# Helical minibinder substitutions against an archaeal iron-molybdenum cofactor biosynthesis domain

A tyrosine on a target helix, with a glutamate beside it and an arginine in a nearby loop, marks the binding site studied here. The target is an archaeal dinitrogenase iron-molybdenum cofactor biosynthesis domain-containing protein, and the binder is a 91-residue minibinder that meets it through helices 1 and 3.

Target sequence: MRFAIAVSGIKVSGPGEAGEILVYDMDESSKLLESYENPALTVLTARGIAMIKSVIDKGVEKLVISGIGDHAFEYAAGRIELLNGHGMSRDEVLAKILKGELEQVKVASHRVGHHHTHS

Starting binder: MEAEEEVERLASEYLELLLEVAERASRGEIDEELYREVRRRLRRLRRRKRRIFREGGLSKDEKIEIKKHVIEDSDEDIERYLEESLRRRRR

The predicted pose of the binder on its target:
């Protein structure tokens, strides 16, 4: 099993905004397998979707993020499990993920939170 | 219901097409062949959308409304990319 963390520096970040994606082996050591520049940074729209596709292509089953828009959330549904790392560093995620202590993202945030303002 | 699964599948297909178009557009790679292929796929998606939205008896459930919104936004974004590619080729 593989998991990924979307980060900007040491902090967990969003799919369309993260600078780097870290891919780990989900064993007891959480070995880092790969890090790569977020492909979302090369597109104008569909940014979160592009990032999510990139981790799926690497065999990732769980993705840790902070915030997610409607399009990326709908794309991820049925394809990959989303875990909430909002307010956490990469190291905090590593400490929690093997213990099953990260909550699933169950709804798209309006950006962060429950307020939804769309046309 | 089968109608709800059809909306989810349609949204997924729209998002896949949007991603492909956005990536190719960012590289200036929407040539005439790709443009025609995307138009053909978009027409098929639009026919499915109209059938599903008209005939499905879809509820006003929040989850379904979000999927409908994603479908409409994706359609608009794809159209925008296609129109921009035409303007570039005519210049």
């Amino acid at each position: 099993m593989r998991f990924a963390i979307a980060v900007s520096g040491i902090k967990v970040s969003g799919p369309g905004e993260a600078g780097e994606i870290l891919v780990y082996d989900m064993d007891e050591s959480s070995k880092l397998l790969e890090s790569y520049e977020n492909p979302a940074l090369t597109v104008l729209t569909a940014r979160g979707i592009a990032m999510i596709k990139s981790v799926i292509d690497k065999g990732v089953e769980k993705l840790v993020i902070s915030g997610i828009g409607d399009h990326a959330f709908e794309y991820a549904a049925g394809r990959i499990e989303l875990l909430n790392g909002h307010g956490m560093s990469r190291d905090e995620v590593l400490a929690k993920i093997l213990k099953g202590e990260l909550e699933q993202v169950k709804v798209a945030s309006h950006r962060v939170g429950h307020h939804h303002t769309h046309s | 219901m089968e109608a709800e699964e059809e909306v989810e599948r349609l949204a997924s297909e729209y998002l896949e097409l949007l991603l492909e178009v956005a990536e190719r557009a960012s590289r200036g790679e929407i040539d005439e062949e790709l443009y025609r292929e995307v138009r053909r796929r978009l027409r098929r998606l639009r026919r499915r959308k109209r059938r599903i939205f008209r005939e499905g008896g879809l509820s006003k459930d929040e989850k379904i409304e979000i999927k409908k919104h994603v479908i409409e936004d994706s359609d608009e974004d794809i159209e925008r990319y296609l129109e921009e590619s035409l303007r570039r080729r005519r210049r």

All structures and outcomes are computed predictions, and none has been confirmed by experiment. Each mutant is built on and compared with the template, the best design so far. Substitutions are always in the binder.

## 1. Ser12Tyr/Val70Leu

Ser12 on helix 1 hydrogen-bonds to target Arg79, and Val70 on helix 3 rests against target Asp70, His71 and Glu74. Predicted binding is weaker, and the mutant has no reliable placement. Either larger side chain could be a poor fit, but their effects cannot be separated.

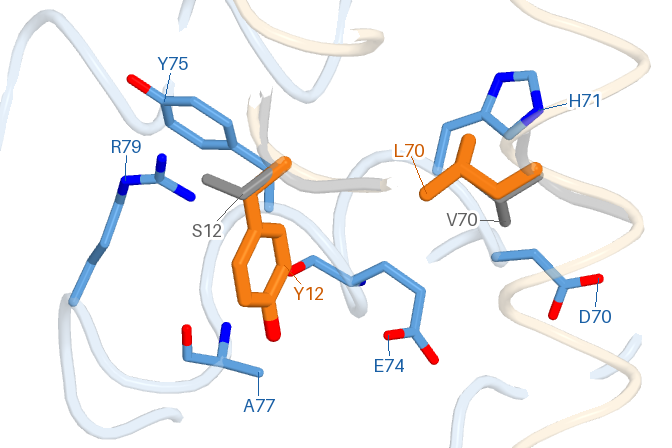
Ser12Tyr/Val70Leu overlaid on the template's pose near target His71, Glu74 and Arg79, with old side chains gray, new ones orange and target residues blue. The close-ups each come from a single predicted structure, whose polar contacts are dashed; the text goes by what most predictions agree on, which may be fewer bonds.

## 2. Asp73Glu

Asp73 on helix 3 only grazes target His71. Predicted binding is essentially unchanged. The longer glutamate lies against His71 with the same charge, and the closer contact appears to add little.

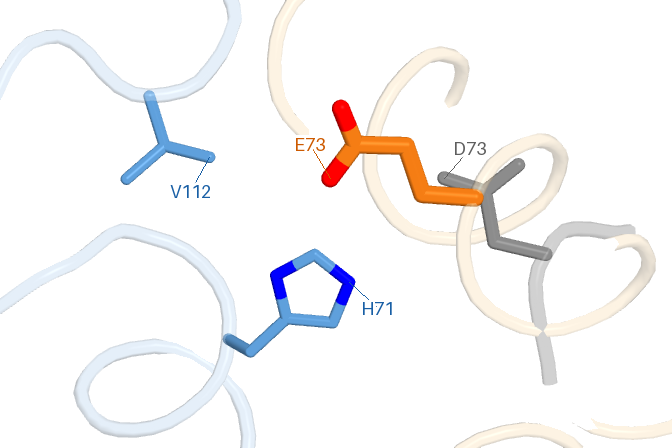
Asp73Glu with target His71 and Val112.

## 3. Lys67Ile

Lys67 on helix 3 forms a salt bridge with target Glu74. The mutant comes out behind in the prediction and cannot be docked with confidence. Isoleucine offers the carboxylate no partner, which probably explains the loss.

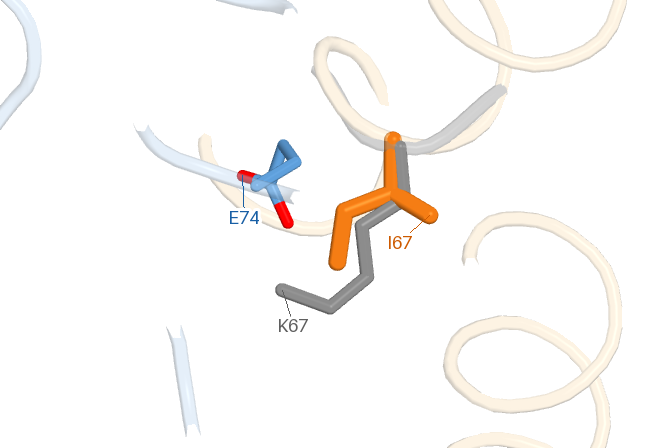
Lys67Ile laid onto the template's pose beside target Glu74.

## 4. Val70Ser/Tyr81Ser

Val70 contacts target Asp70, His71 and Glu74, while Tyr81, further along helix 3, hydrogen-bonds to target Thr45. With serine at both positions, predicted binding weakens and the pose is uncertain. Lost nonpolar surface is a plausible cause, though neither substitution is isolated.

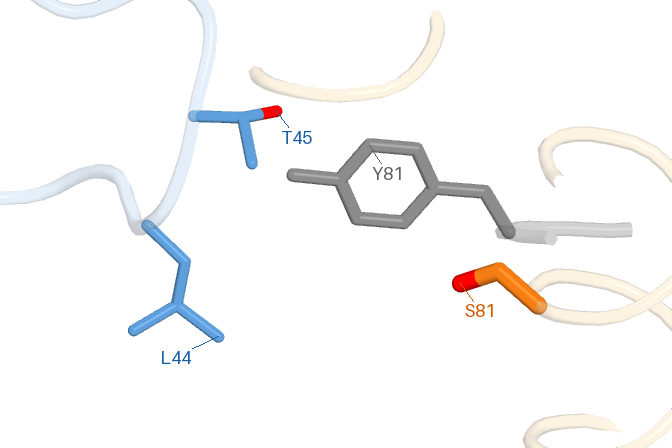
Tyr81Ser superimposed on the template's pose near target Leu44 and Thr45.

## 5. Lys67Asn

This substitution replaces the lysine paired with target Glu74 by a neutral amide. Predicted binding is weaker, with no dependable pose. Since polar and nonpolar replacements both fall short, the position likely needs lysine's positive charge and reach.

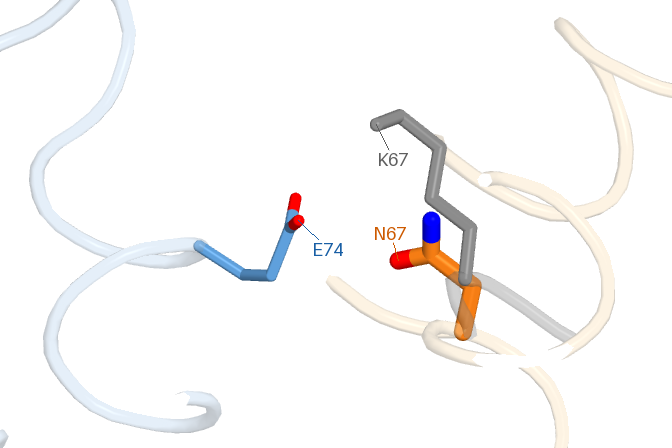
Lys67Asn with target Glu74.

## 6. Glu23Leu/Ser26Ala

On helix 1, Glu23 brushes target Val43 and Ala50, and Ser26 sits against Val43. The pair comes out ahead in the prediction and becomes the template. Leu23 keeps the same light contacts, Ala26 grazes target Thr42 and Val43, and binder Asp77 now meets target Thr45. Less polar side chains may suit this largely nonpolar patch, although neither can be credited alone.

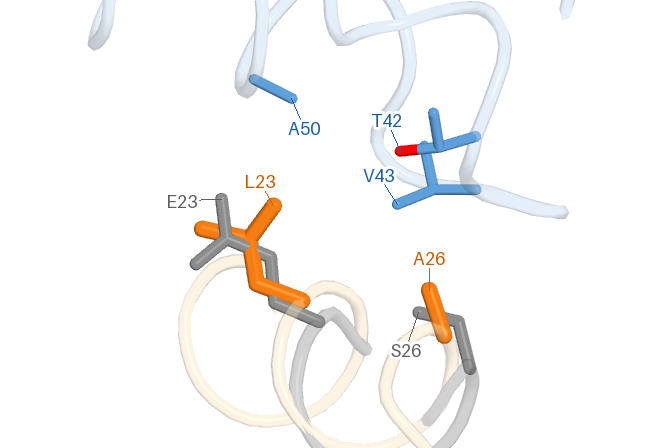
Glu23Leu/Ser26Ala with target Thr42, Val43 and Ala50.

## 7. Glu16Lys/Leu19Arg

Glu16 on helix 1 forms a salt bridge with target Arg79, and Leu19 lies against target Ile49, Ala50 and Lys53. Predicted binding is much weaker, and no convincing pose emerges. Both substitutions bring positive charge toward basic target residues, and arginine adds bulk, so repulsion or crowding could be responsible.

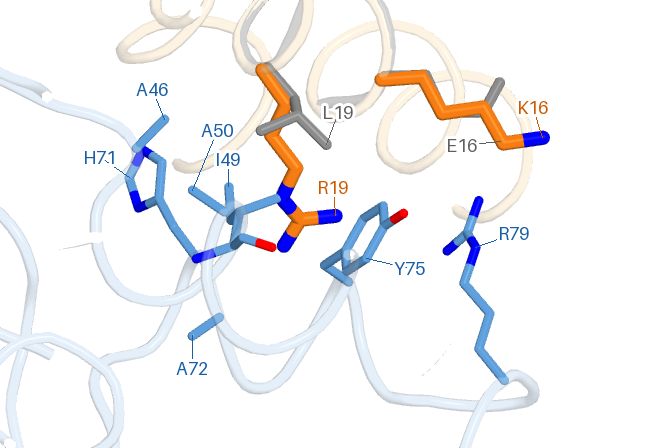
Glu16Lys/Leu19Arg overlaid on the template's pose near target Ile49, Ala50, Tyr75 and Arg79.

## 8. Val70His

In the current template, Val70 contacts target Asp70 and His71. The mutant falls far behind in the prediction, without a reliable pose. A broad, polar ring probably fits poorly where a compact aliphatic side chain sat.

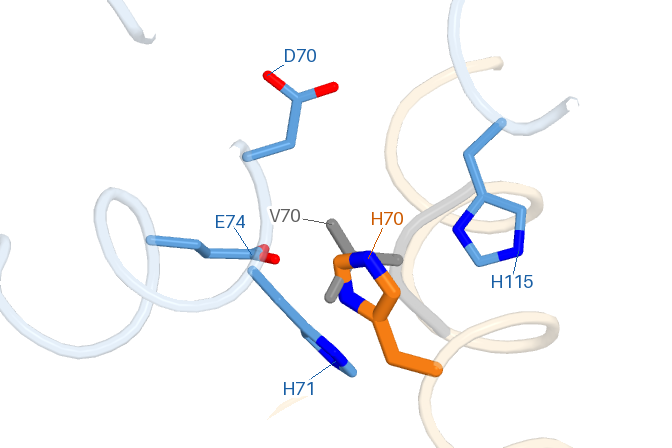
Val70His with target Asp70, His71 and Glu74.

## 9. Ala22Val

Ala22 on helix 1 just reaches target Val43, Thr45 and Ala46. Predicted binding is stronger, and the substitution is carried forward. Valine settles against Val43 and Thr45, apparently filling space that alanine left open. The gain comes even though binder Asp77 loses contact with Thr45 and binder Tyr81 loses its hydrogen bond to that residue's backbone.

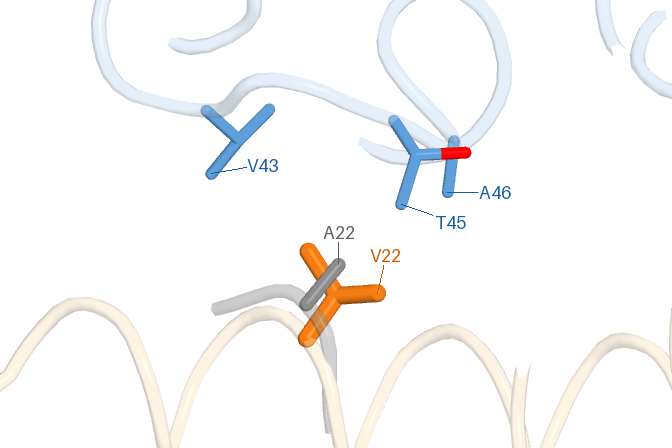
Ala22Val with target Val43, Thr45 and Ala46.

## 10. His69Arg

His69 on helix 3 hydrogen-bonds to the backbone of target Val112. In the prediction, the mutant comes out behind. Arginine forms a salt bridge with target Asp70 but also approaches target Arg111. Repulsion there and the lost hydrogen bond may outweigh the new pairing.

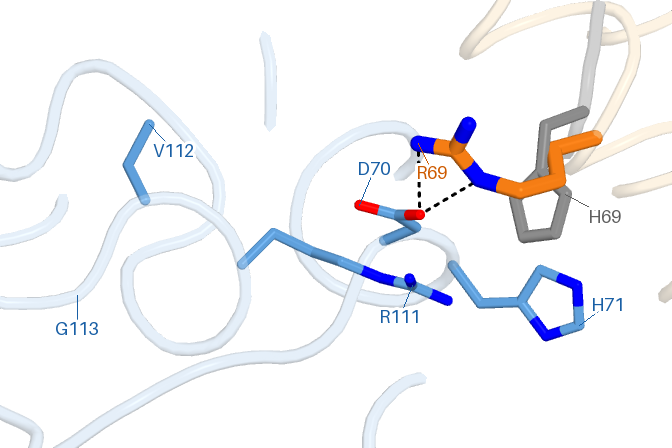
His69Arg with target Asp70, Arg111 and Val112.

## 11. Tyr81Thr

Tyr81 now leans on target Thr45 without its earlier hydrogen bond. Threonine gives stronger predicted binding and enters the template. It has only marginal contact with Thr45, while binder Val22 gains contact with target Ala46. Removing the ring may let helix 1 sit more closely against this loop.

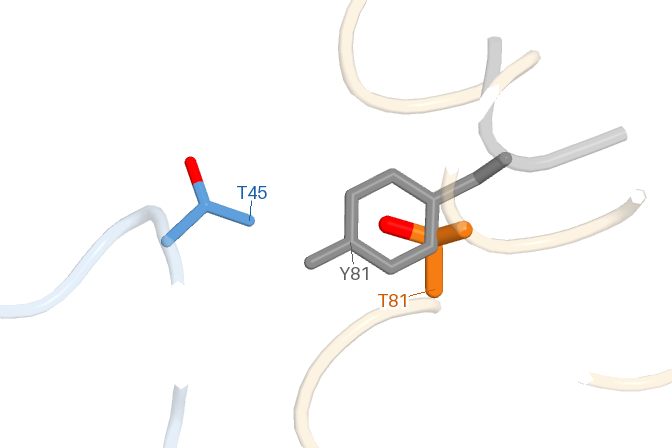
Tyr81Thr with target Thr45.

## 12. Ile66Phe/Arg80Tyr

On helix 3, Ile66 now only skims target Asp70, and Arg80 has no consistent target contact. Predicted binding is weaker. Phe66 meets target Asp70, Phe73 and Ala108, and Tyr80 grazes target Leu44. The binder shifts, bringing its Leu19, Asp77 and Glu84 against target Tyr75, Thr45 and Leu44, respectively. These added contacts do not explain the decline.

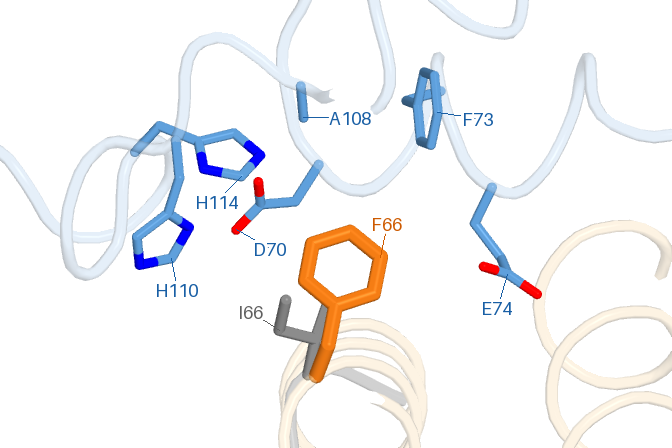
Ile66Phe with target Asp70, Phe73 and Ala108.

## 13. Leu23Phe

Leu23 lightly touches target Val43 and Ala50. The mutant comes out far behind in the prediction. Phenylalanine presses against both residues, but binder Val22 loses target Ala46, suggesting that the ring props helix 1 away from the surface.

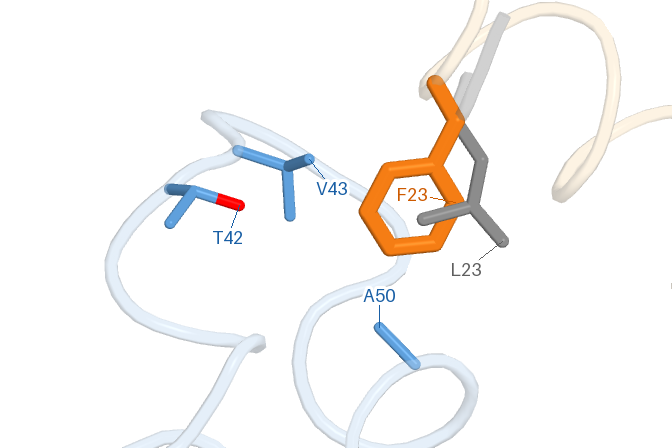
Leu23Phe with target Thr42, Val43 and Ala50.

## 14. Leu19Phe

Leu19 contacts target Ile49, Ala50 and Lys53. Predicted binding is far weaker, and the binder cannot be placed with confidence. Phenylalanine is also hydrophobic, so its size and shape are the likely problem.

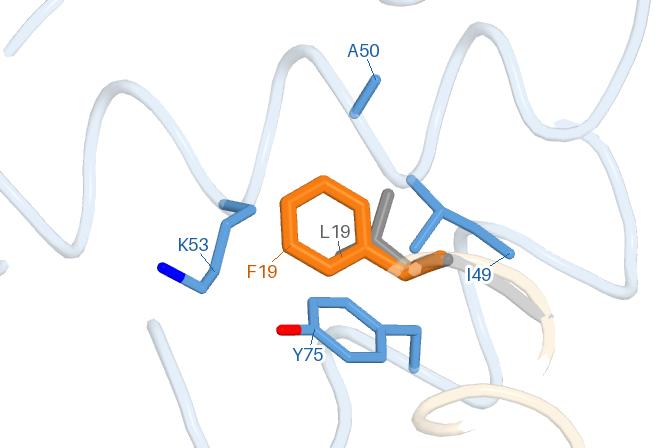
Leu19Phe laid onto the template's pose near target Ile49, Ala50, Lys53 and Tyr75.

## 15. Glu16Arg/Glu62Met

Glu16 lies along target Arg79 and forms a salt bridge with it, whereas Glu62 on helix 3 hardly reaches target Arg111. The prediction puts this mutant far behind, with no trustworthy pose. As in mutant 7, a positive charge replaces the partner of Arg79. Repulsion fits both results, though each involves a second substitution.

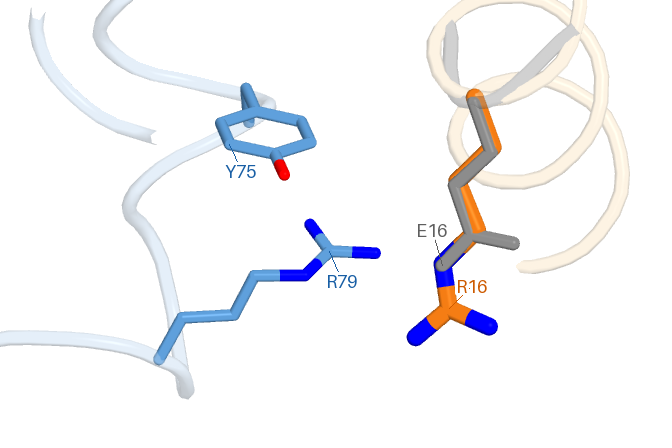
Glu16Arg with target Tyr75 and Arg79.

## 16. Ser12Gln/Val70Ile

Ser12 hydrogen-bonds to target Arg79, and Val70 contacts target Asp70 and His71. Predicted binding is stronger, so both substitutions join the template. Gln12 keeps the bond to Arg79 and adds one to the backbone of target Glu74, while Ile70 extends its packing to Glu74. Either could outweigh a new like-charge approach between binder Glu8 and Glu74. Unlike the leucine in mutant 1, isoleucine retains valine's β-branching, which may matter here.

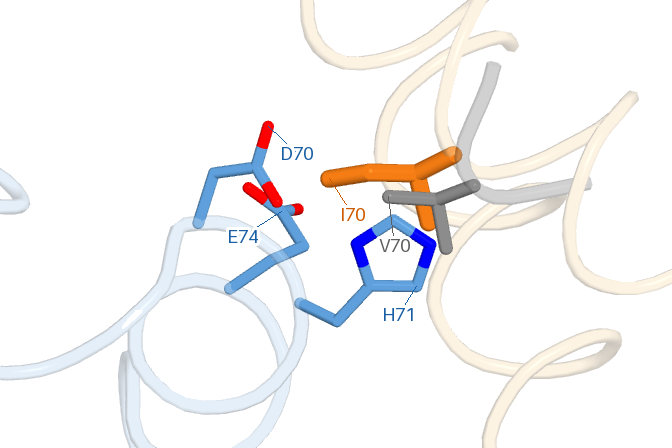
Val70Ile with target Asp70, His71 and Glu74.

## 17. His69Arg/Asp73Glu

His69 bonds to the backbone of target Val112, and Asp73 now rests on target His71. The mutant comes out about level in the prediction and is not adopted. Arg69 again pairs with target Asp70 and lies against the like-charged Arg111. Glu73 hydrogen-bonds to His71 and forms a salt bridge with Arg111, which may offset the penalty seen with His69Arg alone.

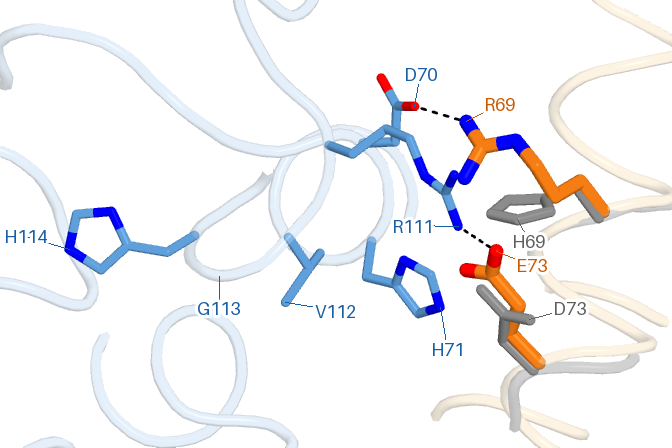
His69Arg/Asp73Glu with target Asp70, His71, Arg111 and Val112.

## 18. Leu18Tyr/His69Asp

Leu18 on helix 1 covers target Ala46, and His69 holds its bond to the backbone of target Val112. Predicted binding is weaker. Tyr18 stays against Ala46 and hydrogen-bonds to its backbone and to target Thr45, while Asp69 pairs with target Arg111. The Val112 bond disappears, as does one between binder Asp77 and Thr45, so the new interactions may not repay those they displace.

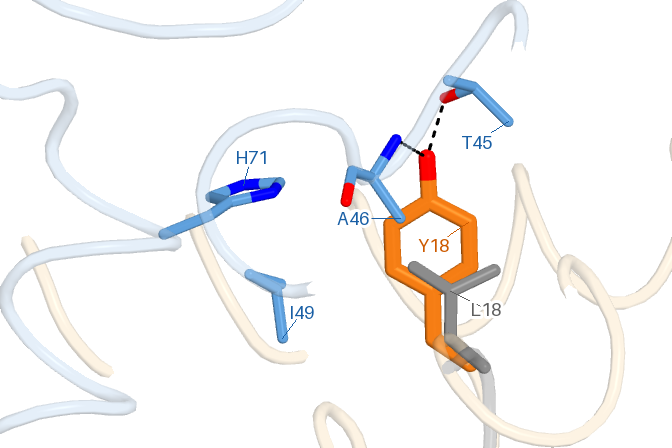
Leu18Tyr with target Thr45, Ala46, Ile49 and His71.

## 19. Leu19Ala

Leu19 sits against target Ile49, Ala50 and Lys53. The mutant comes out ahead in the prediction and becomes the template. The pose shifts, and Ala19 contacts target Lys53 and Tyr75. Binder Glu16 gains a salt bridge to Lys53, binder Val22 reaches Ala50, and the backbone of binder Gln12 bonds to target Arg79. Binder Leu15 leaves target Ile49 and His71, and Glu16 loses its packing on Arg79 but keeps the salt bridge. Taken with the arginine and phenylalanine results, this suggests that a small residue lets helix 1 seat better.

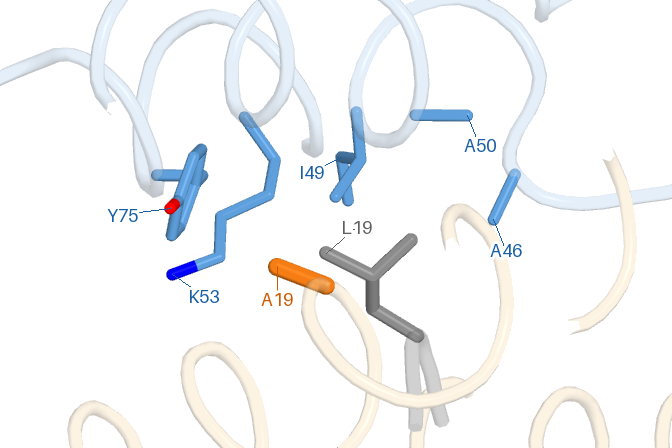
Leu19Ala with target Ile49, Ala50, Lys53 and Tyr75.

## Final design and site preferences

The best design is mutant 19, which carries Ser12Gln/Leu19Ala/Ala22Val/Glu23Leu/Ser26Ala/Val70Ile/Tyr81Thr. Its predicted binding is much stronger than that of the starting binder, and its interface is modelled with confidence.

Final binder: MEAEEEVERLAQEYLELLAEVVLRAARGEIDEELYREVRRRLRRLRRRKRRIFREGGLSKDEKIEIKKHIIEDSDEDIERTLEESLRRRRR

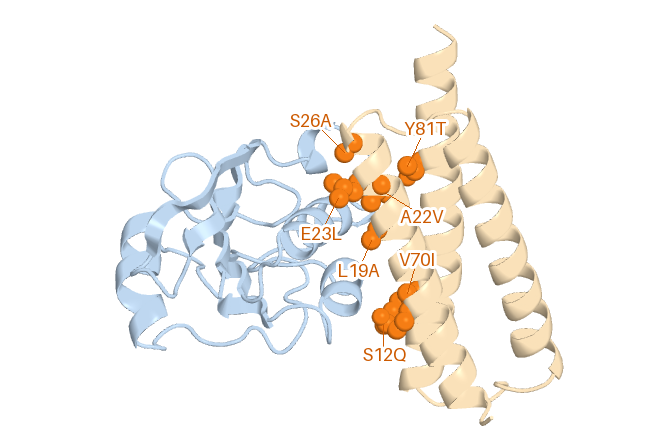
The final complex, with the target pale blue, the binder pale orange and side chains that differ from the start as orange spheres.

On helix 1, the predictions favor small to medium aliphatic side chains. Binder Leu15 and Ala19 meet target Tyr75, and binder Leu18 and Val22 cover target Ala46. Binder Leu23 lies against target Pro39, Lys53 and Ser54, with Ala26 beside Pro39 and Thr42. Next to this strip, the favored binder residues are polar: Gln12 bonds to target Arg79, and an acidic residue at 16 bridges target Lys53 and Arg79.

On helix 3, the predictions favor lysine at 67 to pair with target Glu74, a β-branched aliphatic residue at 70 against target His71 and Glu74, and threonine over tyrosine at 81. Either acidic residue serves at 73, facing target His71, and no tested replacement improves on His69. Binder Asp77 and Arg80 contact target Thr45, and binder Arg88 bonds to the backbone of target Thr42.

The predictions disfavor rings at binder positions 19, 23 and 70, loss of the charge at 67 and, on the evidence of paired substitutions, positive charge at 16. Added contacts alone are a poor guide, since the model appears to reward side chains sized to let both helices lie close to the target.